# Designing an antibody Fv against a spider DUF19 protein

The binder covers a mostly helical surface of a DUF19 domain-containing protein from Araneus ventricosus, together with a loop near its N-terminus. Acidic side chains, lysines and hydrophobic patches lie close together here. All structures and binding effects below are computed estimates that experiments would have to confirm.

Target sequence: MVVIYGFSMDPESLNIYYDCYNFGNCVSDGQSHQKLQHCISNVTAQDLEEAYQYVNGGFFKYKSSDEVDAVKEYCSYKGQQKRDAFDETLNGVLSYKMKVCASSQEQDQCTRFKKALNCFFPILEEFHEQGKC

Starting Fv: VH: EVQLQESGPSLVKPSQTLSLTCSVTGDSITSKYWSWIRKFPGNKLEYMGYISYNGSTNYHPSLKSRISITRDTSKNQHYLQLSSVTTEDTATYYCANRFLSYWGEGTLVTVSA VL: DIVLTQSPATLSVTPGDSVSLSCRASQSIDIFLHWYQQKSHESPRLLIKYASALESGIPSRFSGSGSGTDFTLSINSVETEDFGMYFCQQNFFVPWTFGGGTKLEIK

Folding the sequences together gives this model.
């Protein structure tokens, strides 16, 4: 169960996002993977590093030193560990976005993360509608 | 291209069961989740519930005691049943996919004596 | 349940005007807010997913913005086919809920 903003996110939607994220990033290494990776181009390398440190600092502790290696580490997980990693990482990313969007000094970061997320989630829905997950 | 079409009686008497069919073409109903939504007079929309690819269901809490969503995979159809209807159940009923990105045409059901 | 409050209830405009429609959530739903158009005798049509992602086939004069509790649908230079009802919908918390709608009508 994922707790975001003090409330549980819709469990059925969360299941679909989990399965489709795993498909796109851990199973596929073709066009589906490239679609998800393209969404990351909406943020800078510094943005990714800051979000990763925020996730590690309060949500899910990866052993990896950066986001790219963290995805490889995540994909090596199985069962409940993988599910917990997904749920806590998603909670951390959404919490980080809320933090930067609340700051008048970080509105460019806010805009970039909104673009990344609204690129990302429709692609997960597309994978589901195509039966890939 | 997936297409959805609702069908069933347009008039139902109070205390009876409202029964509707959603016919799906262009995909198998066992590959996706399917939703029911209704629109009341006055433009109020309510998400009623869904049936998943494996037959599991999830219902709006206020409807749990009266709603049933089922399917027939051999006919590629899923069904809505709403028991003990009152005039408050008069609405246009839609089926849609899980994420509500494509909808059926809708069917008006009037509940009256 | 998450209440989505849309304002104004009715917006009367002349074709060519630019307009903004508001949707306010009773608590944060992050970006998990979607916009639909419904014309008379038609089914709802998805316009915008996840606050600002334009659905394929929707004209670029439609745009969405916001996150958290405050969301806006903007229509740049309203065309005659744009008149009708507009609904917001959230899928962050169960049960999924819709706003009460905004009627966009010709002045």
């Amino acid at each position: 169960m994922v707790v975001i903003y003090g409330f549980s996110m819709d469990p059925e939607s969360l299941n679909i996002y989990y399965d489709c994220y795993n498909f796109g990033n851990c199973v596929s290494d073709g066009q589906s993977h490239q679609k998800l990776q393209h969404c990351i181009s909406n943020v800078t390398a510094q943005d990714l590093e800051e979000a990763y440190q925020y996730v590690n600092g309060g949500f899910f502790k990866y052993k990896s030193s950066d986001e790219v290696d963290a995805v490889k580490e995540y994909c090596s997980y199985k069962g409940q560990q993988k599910r917990d990693a997904f749920d806590e990482t998603l909670n951390g990313v959404l919490s980080y976005k809320m933090k930067v969007c609340a700051s008048s000094q970080e509105q460019d970061q806010c805009t970039r993360f909104k673009k990344a997320l609204n690129c990302f989630f429709p692609i997960l829905e597309e994978f589901h509608e195509q039966g890939k997950c | 291209e997936v297409q959805l079409q609702e069908s069933g009686p347009s008039l139902v008497k109070p205390s009876q069961t409202l029964s509707l069919t959603c016919s799906v073409t262009g995909d198998s109903i066992t590959s996706k989740y399917w939703s029911w939504i209704r629109k009341f007079p006055g433009n109020k929309l309510e998400y009623m519930g869904y049936i998943s690819y494996n037959g599991s269901t999830n219902y709006h809490p206020s409807l749990k005691s009266r709603i049933s969503i089922t399917r027939d995979t051999s006919k590629n159809q899923h069904y809505l049943q709403l028991s003990s209807v009152t005039t408050e159940d008069t609405a246009t009923y839609y089926c849609a996919n899980r994420f509500l990105s494509y909808w059926g045409e809708g069917t008006l059901v009037t509940v009256s004596a | 349940d998450i209440v989505l409050t849309q304002s104004p209830a009715t917006l009367s405009v002349t074709p060519g005007d630019s307009v903004s429609l508001s949707c306010r959530a009773s608590q944060s739903i992050d970006i998990f807010l979607h916009w639909y158009q419904q014309k008379s005798h038609e089914s709802p049509r998805l316009l915008i997913k996840y606050a600002s992602a334009l659905e394929s086939g929707i004209p670029s004069r439609f745009s969405g913005s916001g996150s958290g509790t405050d969301f806006t649908l903007s229509i740049n230079s309203v065309e005659t086919e744009d008149f009708g009802m507009y609904f917001c919908q959230q899928n962050f918390f169960v049960p999924w809920t819709f706003g009460g709608g905004t009627k966009l009508e010709i002045k």

Binder residues carry HC (heavy chain) or LC (light chain), and unprefixed residues belong to the target. Numbering is sequential along each chain. Each round is compared with the baseline, the best design so far.

## Round 1: LC aspartate 30 to serine

This substitution is predicted to diminish binding sharply. In CDR-L1, LC Asp30 forms a salt bridge with Lys97. The variant has no reliable docked pose, but a short, neutral serine cannot replace that charge pairing, which may explain the drop.

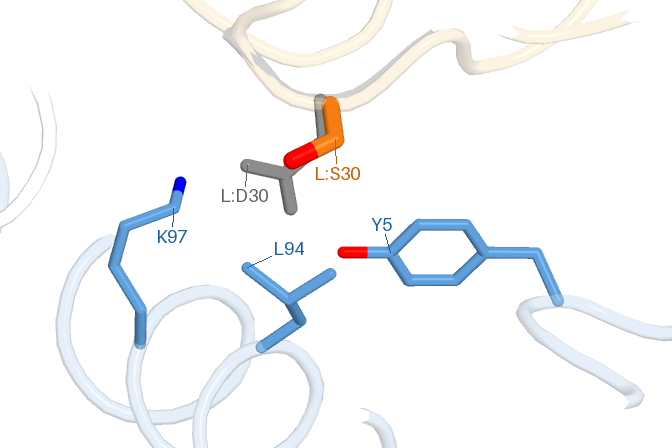
LC aspartate 30 to serine, overlaid on the baseline pose near Tyr5, Leu94 and Lys97, with the old side chain gray, the new orange and target residues blue. In every panel, a dashed line is a polar contact in that particular model; the text goes by what most predictions agree on, which may be fewer bonds.

## Round 2: HC lysine 32 to arginine and HC asparagine 54 to arginine

The double variant is expected to be a much weaker binder. HC Lys32 in CDR-H1 lies against Glu129 and hydrogen-bonds to its backbone. Arginine keeps the charge but holds neither contact, and HC Tyr102 also loses its bond to Glu129. HC position 54 makes no lasting contact before or after.

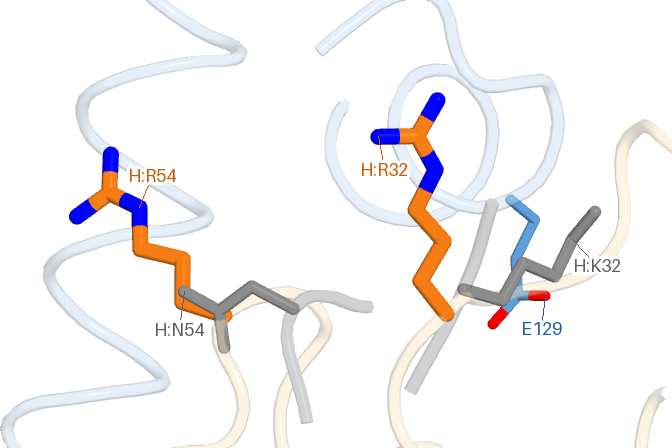
HC lysine 32 to arginine and HC asparagine 54 to arginine, with Glu129.

## Round 3: HC serine 52 to asparagine and LC valine 94 to serine

This pair underperforms badly in silico. HC Ser52 in CDR-H2 has no stable target contact, while LC Val94 in CDR-L3 rests against Asp10. Losing that packing could matter, but the variant's placement is uncertain and the two effects cannot be separated.

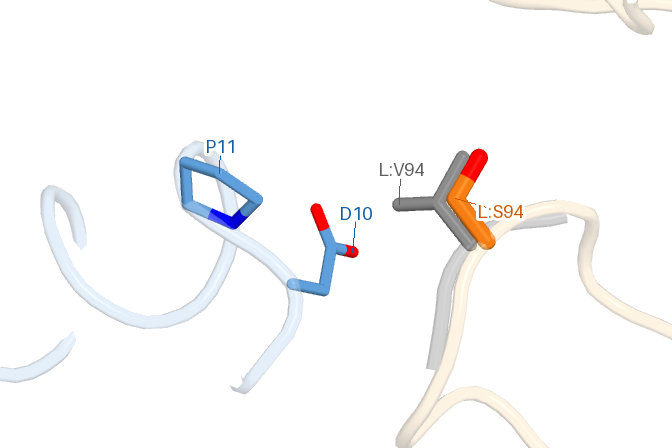
LC valine 94 to serine, overlaid on the baseline pose near Asp10 and Pro11.

## Round 4: HC arginine 98 to isoleucine

Isoleucine here is predicted to diminish binding severely. HC Arg98 in CDR-H3 forms a salt bridge with Asp10 and a hydrogen bond with Ser13. A hydrocarbon side chain can supply neither, which probably explains why no convincing complex emerges.

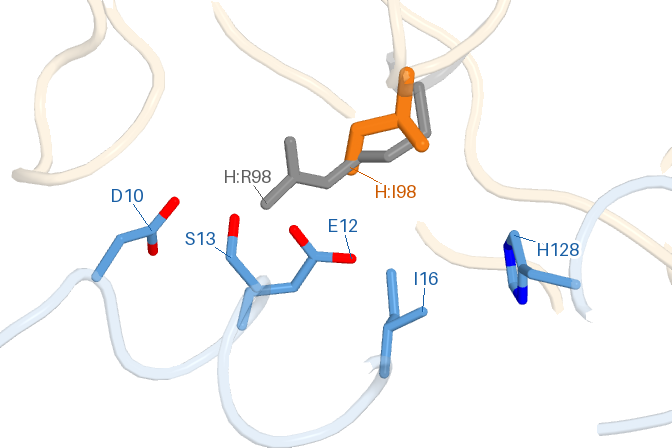
HC arginine 98 to isoleucine, overlaid on the baseline pose near Asp10, Glu12, Ser13, Ile16 and His128.

## Round 5: LC serine 52 to valine

A weaker binder is expected. LC Ser52 in CDR-L2 hydrogen-bonds to Asn118, whereas valine only touches it, suggesting that the amide prefers a polar partner. LC Tyr50 also loses contact with Asn118, and HC Phe99 with Tyr17.

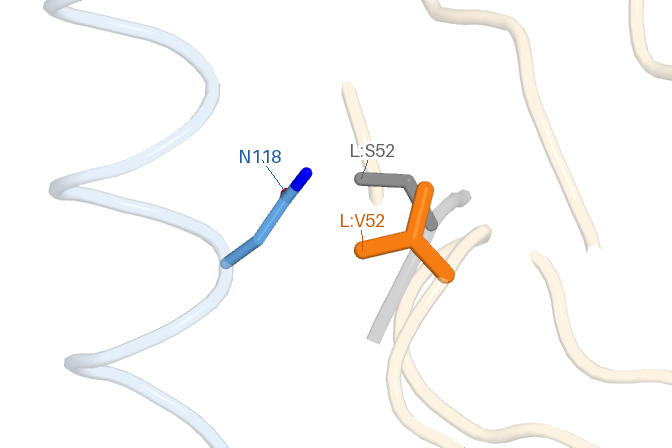
LC serine 52 to valine, with Asn118.

## Round 6: HC tyrosine 33 to phenylalanine and LC phenylalanine 93 to threonine

Together these are predicted to diminish binding greatly, leaving no dependable pose. HC Tyr33 sits against Glu12, Ile16 and His128, and LC Phe93 covers Phe7 and Ser8. One substitution removes a hydroxyl and the other an aromatic ring, and either could be responsible.

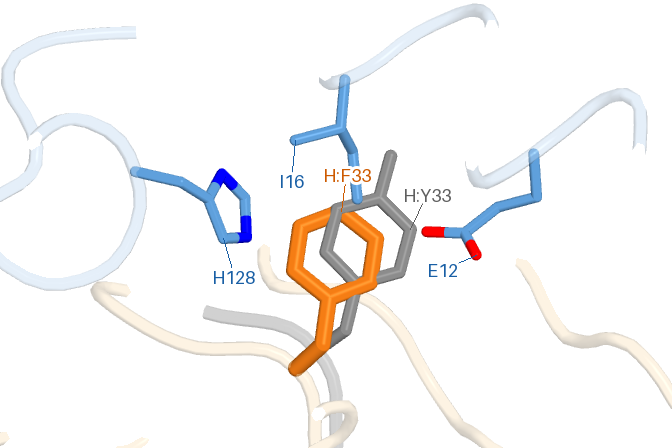
HC tyrosine 33 to phenylalanine, overlaid on the baseline pose near Glu12, Ile16 and His128.

## Round 7: LC tryptophan 96 to arginine

The arginine variant underperforms in silico. It turns the hydrogen bond from LC Trp96 to Asp10 into a salt bridge, and HC Phe99 and LC Phe93 gain some packing. However, HC Lys32 and HC Asn97 lose their bonds to Glu129, and HC Phe99 leaves Tyr17. These losses elsewhere appear to outweigh the new charge pair.

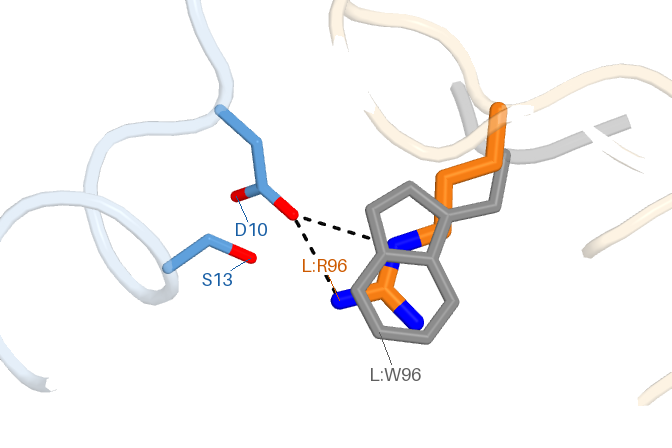
LC tryptophan 96 to arginine, with Asp10 and Ser13.

## Round 8: HC tyrosine 33 to valine and HC arginine 98 to tyrosine

This combination is expected to be a far weaker binder. Valine offers Glu12, Ile16 and His128 less surface than the original ring, and tyrosine cannot form a salt bridge with Asp10. With no trustworthy pose, the result fits round 4 without isolating either substitution.

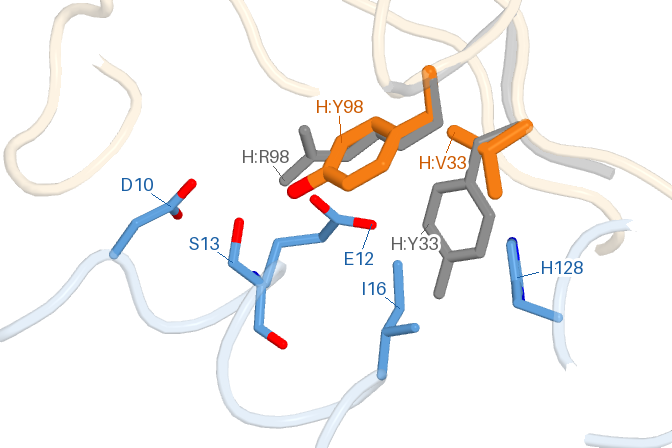
HC arginine 98 to tyrosine and HC tyrosine 33 to valine, overlaid on the baseline pose near Asp10, Glu12, Ser13, Ile16 and His128.

## Round 9: HC tyrosine 50 to asparagine and LC phenylalanine 92 to glutamate

These substitutions are predicted to diminish binding. HC Tyr50 lies against Glu12, which asparagine only grazes. LC Glu92 retains the phenylalanine's Met9 contact and backbone hydrogen bond with Asp10, but loses Ile4. A charge probably suits this hydrophobic spot poorly, though either change may contribute.

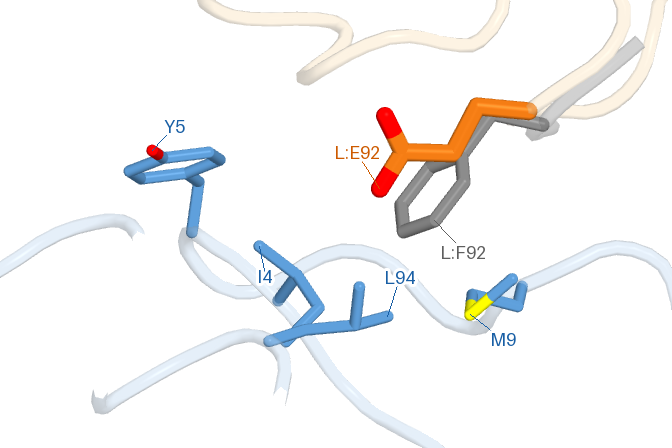
LC phenylalanine 92 to glutamate, with Ile4, Tyr5, Met9 and Leu94.

## Round 10: HC serine 52 to asparagine and LC phenylalanine 92 to methionine

This pair outperforms in silico and becomes the baseline. Flexible, nonpolar LC Met92 preserves the contacts with Ile4, Met9 and the Asp10 backbone, while neighboring LC Phe93 gains Met9. HC Asn52 newly brushes Glu12. Neither substitution can be credited alone, but the tolerated asparagine casts suspicion on LC Ser94 in round 3.

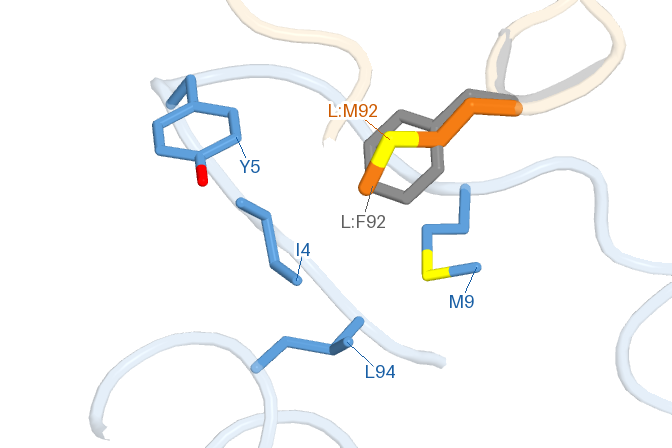
LC phenylalanine 92 to methionine, with Ile4, Tyr5, Met9 and Leu94.

## Round 11: LC tyrosine 50 to leucine

With leucine, the Fv is expected to be a much weaker binder. LC Tyr50 in CDR-L2 hydrogen-bonds to Tyr17 and Glu125 and nestles against Asn118, Phe121, Pro122 and Glu125. Leucine lacks both the hydroxyl and the flat ring, a likely reason the variant cannot be placed reliably.

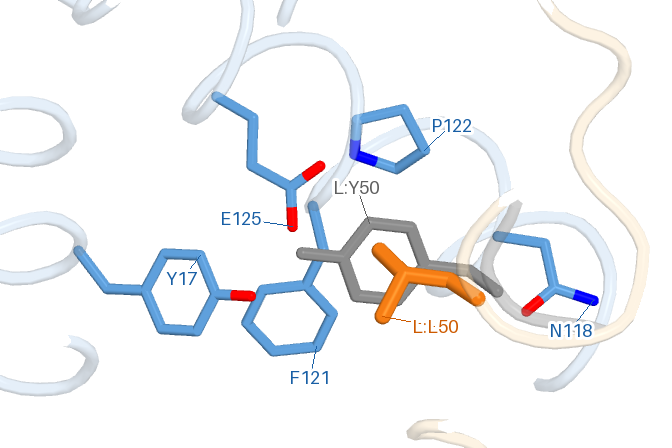
LC tyrosine 50 to leucine, overlaid on the baseline pose near Tyr17, Asn118, Phe121, Pro122 and Glu125.

## Round 12: HC tyrosine 53 to arginine

Arginine here is predicted to boost binding and is carried forward. HC Tyr53 in CDR-H2 has no persistent contact, but arginine hydrogen-bonds to His128 and the backbone of the terminal Cys133. HC Phe99 also gains contact with His128. The long side chain and its hydrogen-bond donors seem to extend the interface.

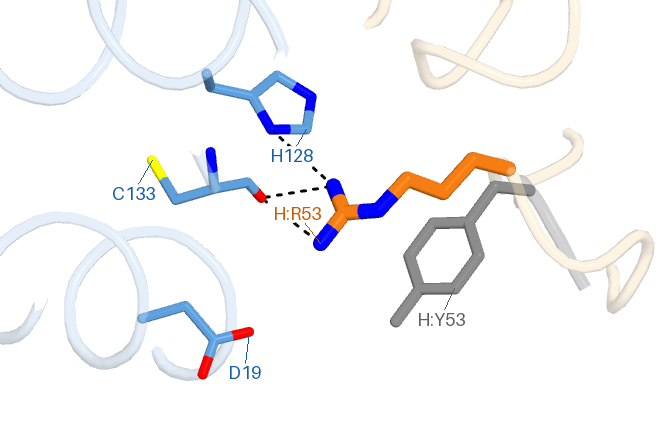
HC tyrosine 53 to arginine, with Asp19, His128 and Cys133.

## Round 13: LC serine 52 to histidine

Histidine underperforms in silico. Like valine, it touches Asn118 without keeping the serine's hydrogen bond, and LC Tyr50 again loses Asn118. The bond from HC Arg98 to Ser13 also disappears. Since histidine is polar too, small size and hydroxyl placement probably matter more than polarity alone.

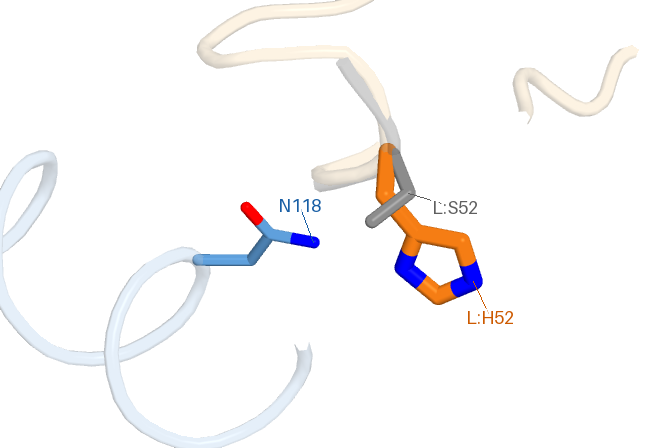
LC serine 52 to histidine, with Asn118.

## Round 14: HC asparagine 54 to arginine

Predicted binding is essentially unchanged, and the baseline stays. Neither side chain engages the target from this CDR-H2 position. That points to HC Arg32 as the problem in round 2, although the baseline has since changed.

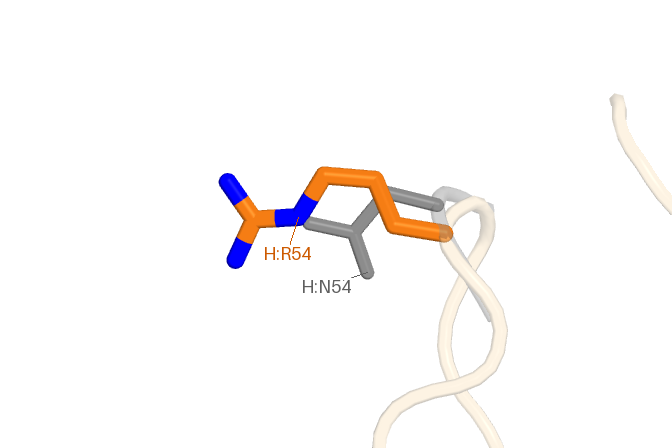
HC asparagine 54 to arginine, with no target residue near enough to draw.

## Round 15: HC phenylalanine 99 to aspartate

A far weaker binder is expected. HC Phe99 in CDR-H3 fits against Ile16, Tyr17, Glu125 and His128. The variant yields no credible pose, plausibly because aspartate gives up that packing and brings negative charge close to Glu125.

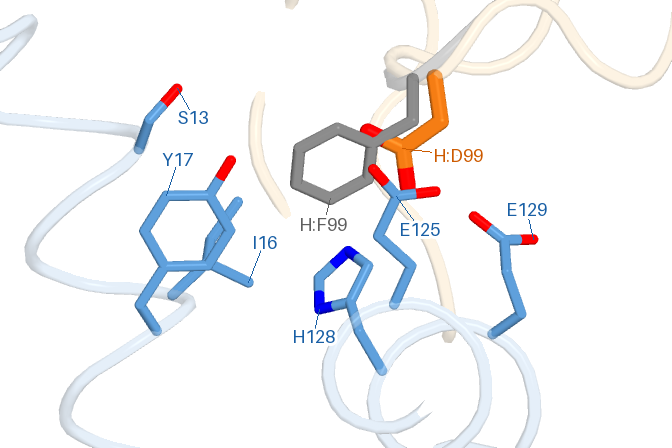
HC phenylalanine 99 to aspartate, overlaid on the baseline pose near Ser13, Ile16, Tyr17, Glu125, His128 and Glu129.

## Round 16: HC tyrosine 102 to asparagine

This variant performs about level with the baseline in silico and is not kept. The shorter side chain loses the tyrosine's hydrogen bond to Glu129, and HC Arg98 loses its bond to Ser13. The contacts do not explain the tolerance, though both bonds appear dispensable here.

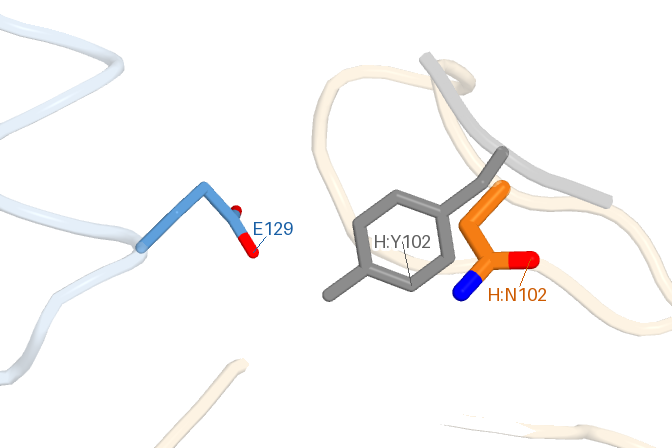
HC tyrosine 102 to asparagine, with Glu129.

## The resulting design

The best design comes from round 12 and carries HC Asn52, HC Arg53 and LC Met92. It is expected to be a much stronger binder than the starting Fv, and its interface is modelled with confidence.

Final Fv: VH: EVQLQESGPSLVKPSQTLSLTCSVTGDSITSKYWSWIRKFPGNKLEYMGYINRNGSTNYHPSLKSRISITRDTSKNQHYLQLSSVTTEDTATYYCANRFLSYWGEGTLVTVSA VL: DIVLTQSPATLSVTPGDSVSLSCRASQSIDIFLHWYQQKSHESPRLLIKYASALESGIPSRFSGSGSGTDFTLSINSVETEDFGMYFCQQNMFVPWTFGGGTKLEIK

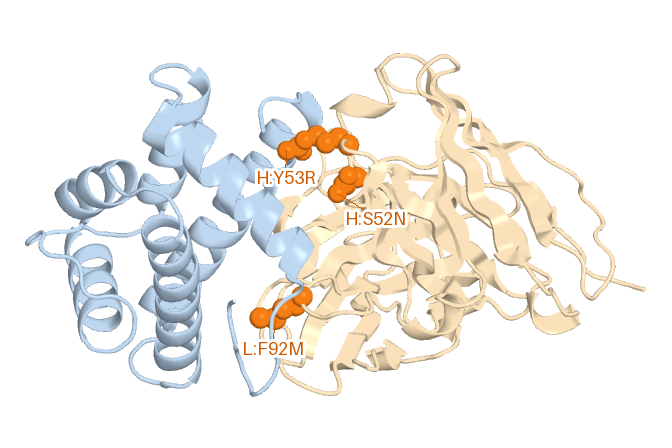
The final complex, with the target pale blue, the binder pale orange and the changed side chains as orange spheres.

## What this target wants

The predictions favor complementary charges at two anchors: LC Asp30 facing Lys97 and HC Arg98 facing Asp10. They favor aromatic side chains on the helices, with HC Phe99 against Ile16 and Tyr17, and LC Tyr50 combining ring packing with hydrogen bonds to Tyr17 and Glu125. Asn118 is best met by the small hydroxyl of LC Ser52, and His128 and Cys133 by a long donor such as HC Arg53. LC Trp96 is preferred over arginine beside Asp10.

Evidence from paired substitutions is less direct. It supports a nonpolar LC residue 92 against Ile4 and Met9, with methionine there accompanied by HC Asn52, and it argues for retaining HC Lys32, HC Tyr33, HC Tyr50, LC Phe93 and LC Val94. HC positions 54 and 102 each tolerate the substitution tried.

The predictions disfavor neutralizing either anchor, replacing the central aromatic rings, enlarging LC Ser52, or adding a salt bridge at the expense of the surrounding contacts.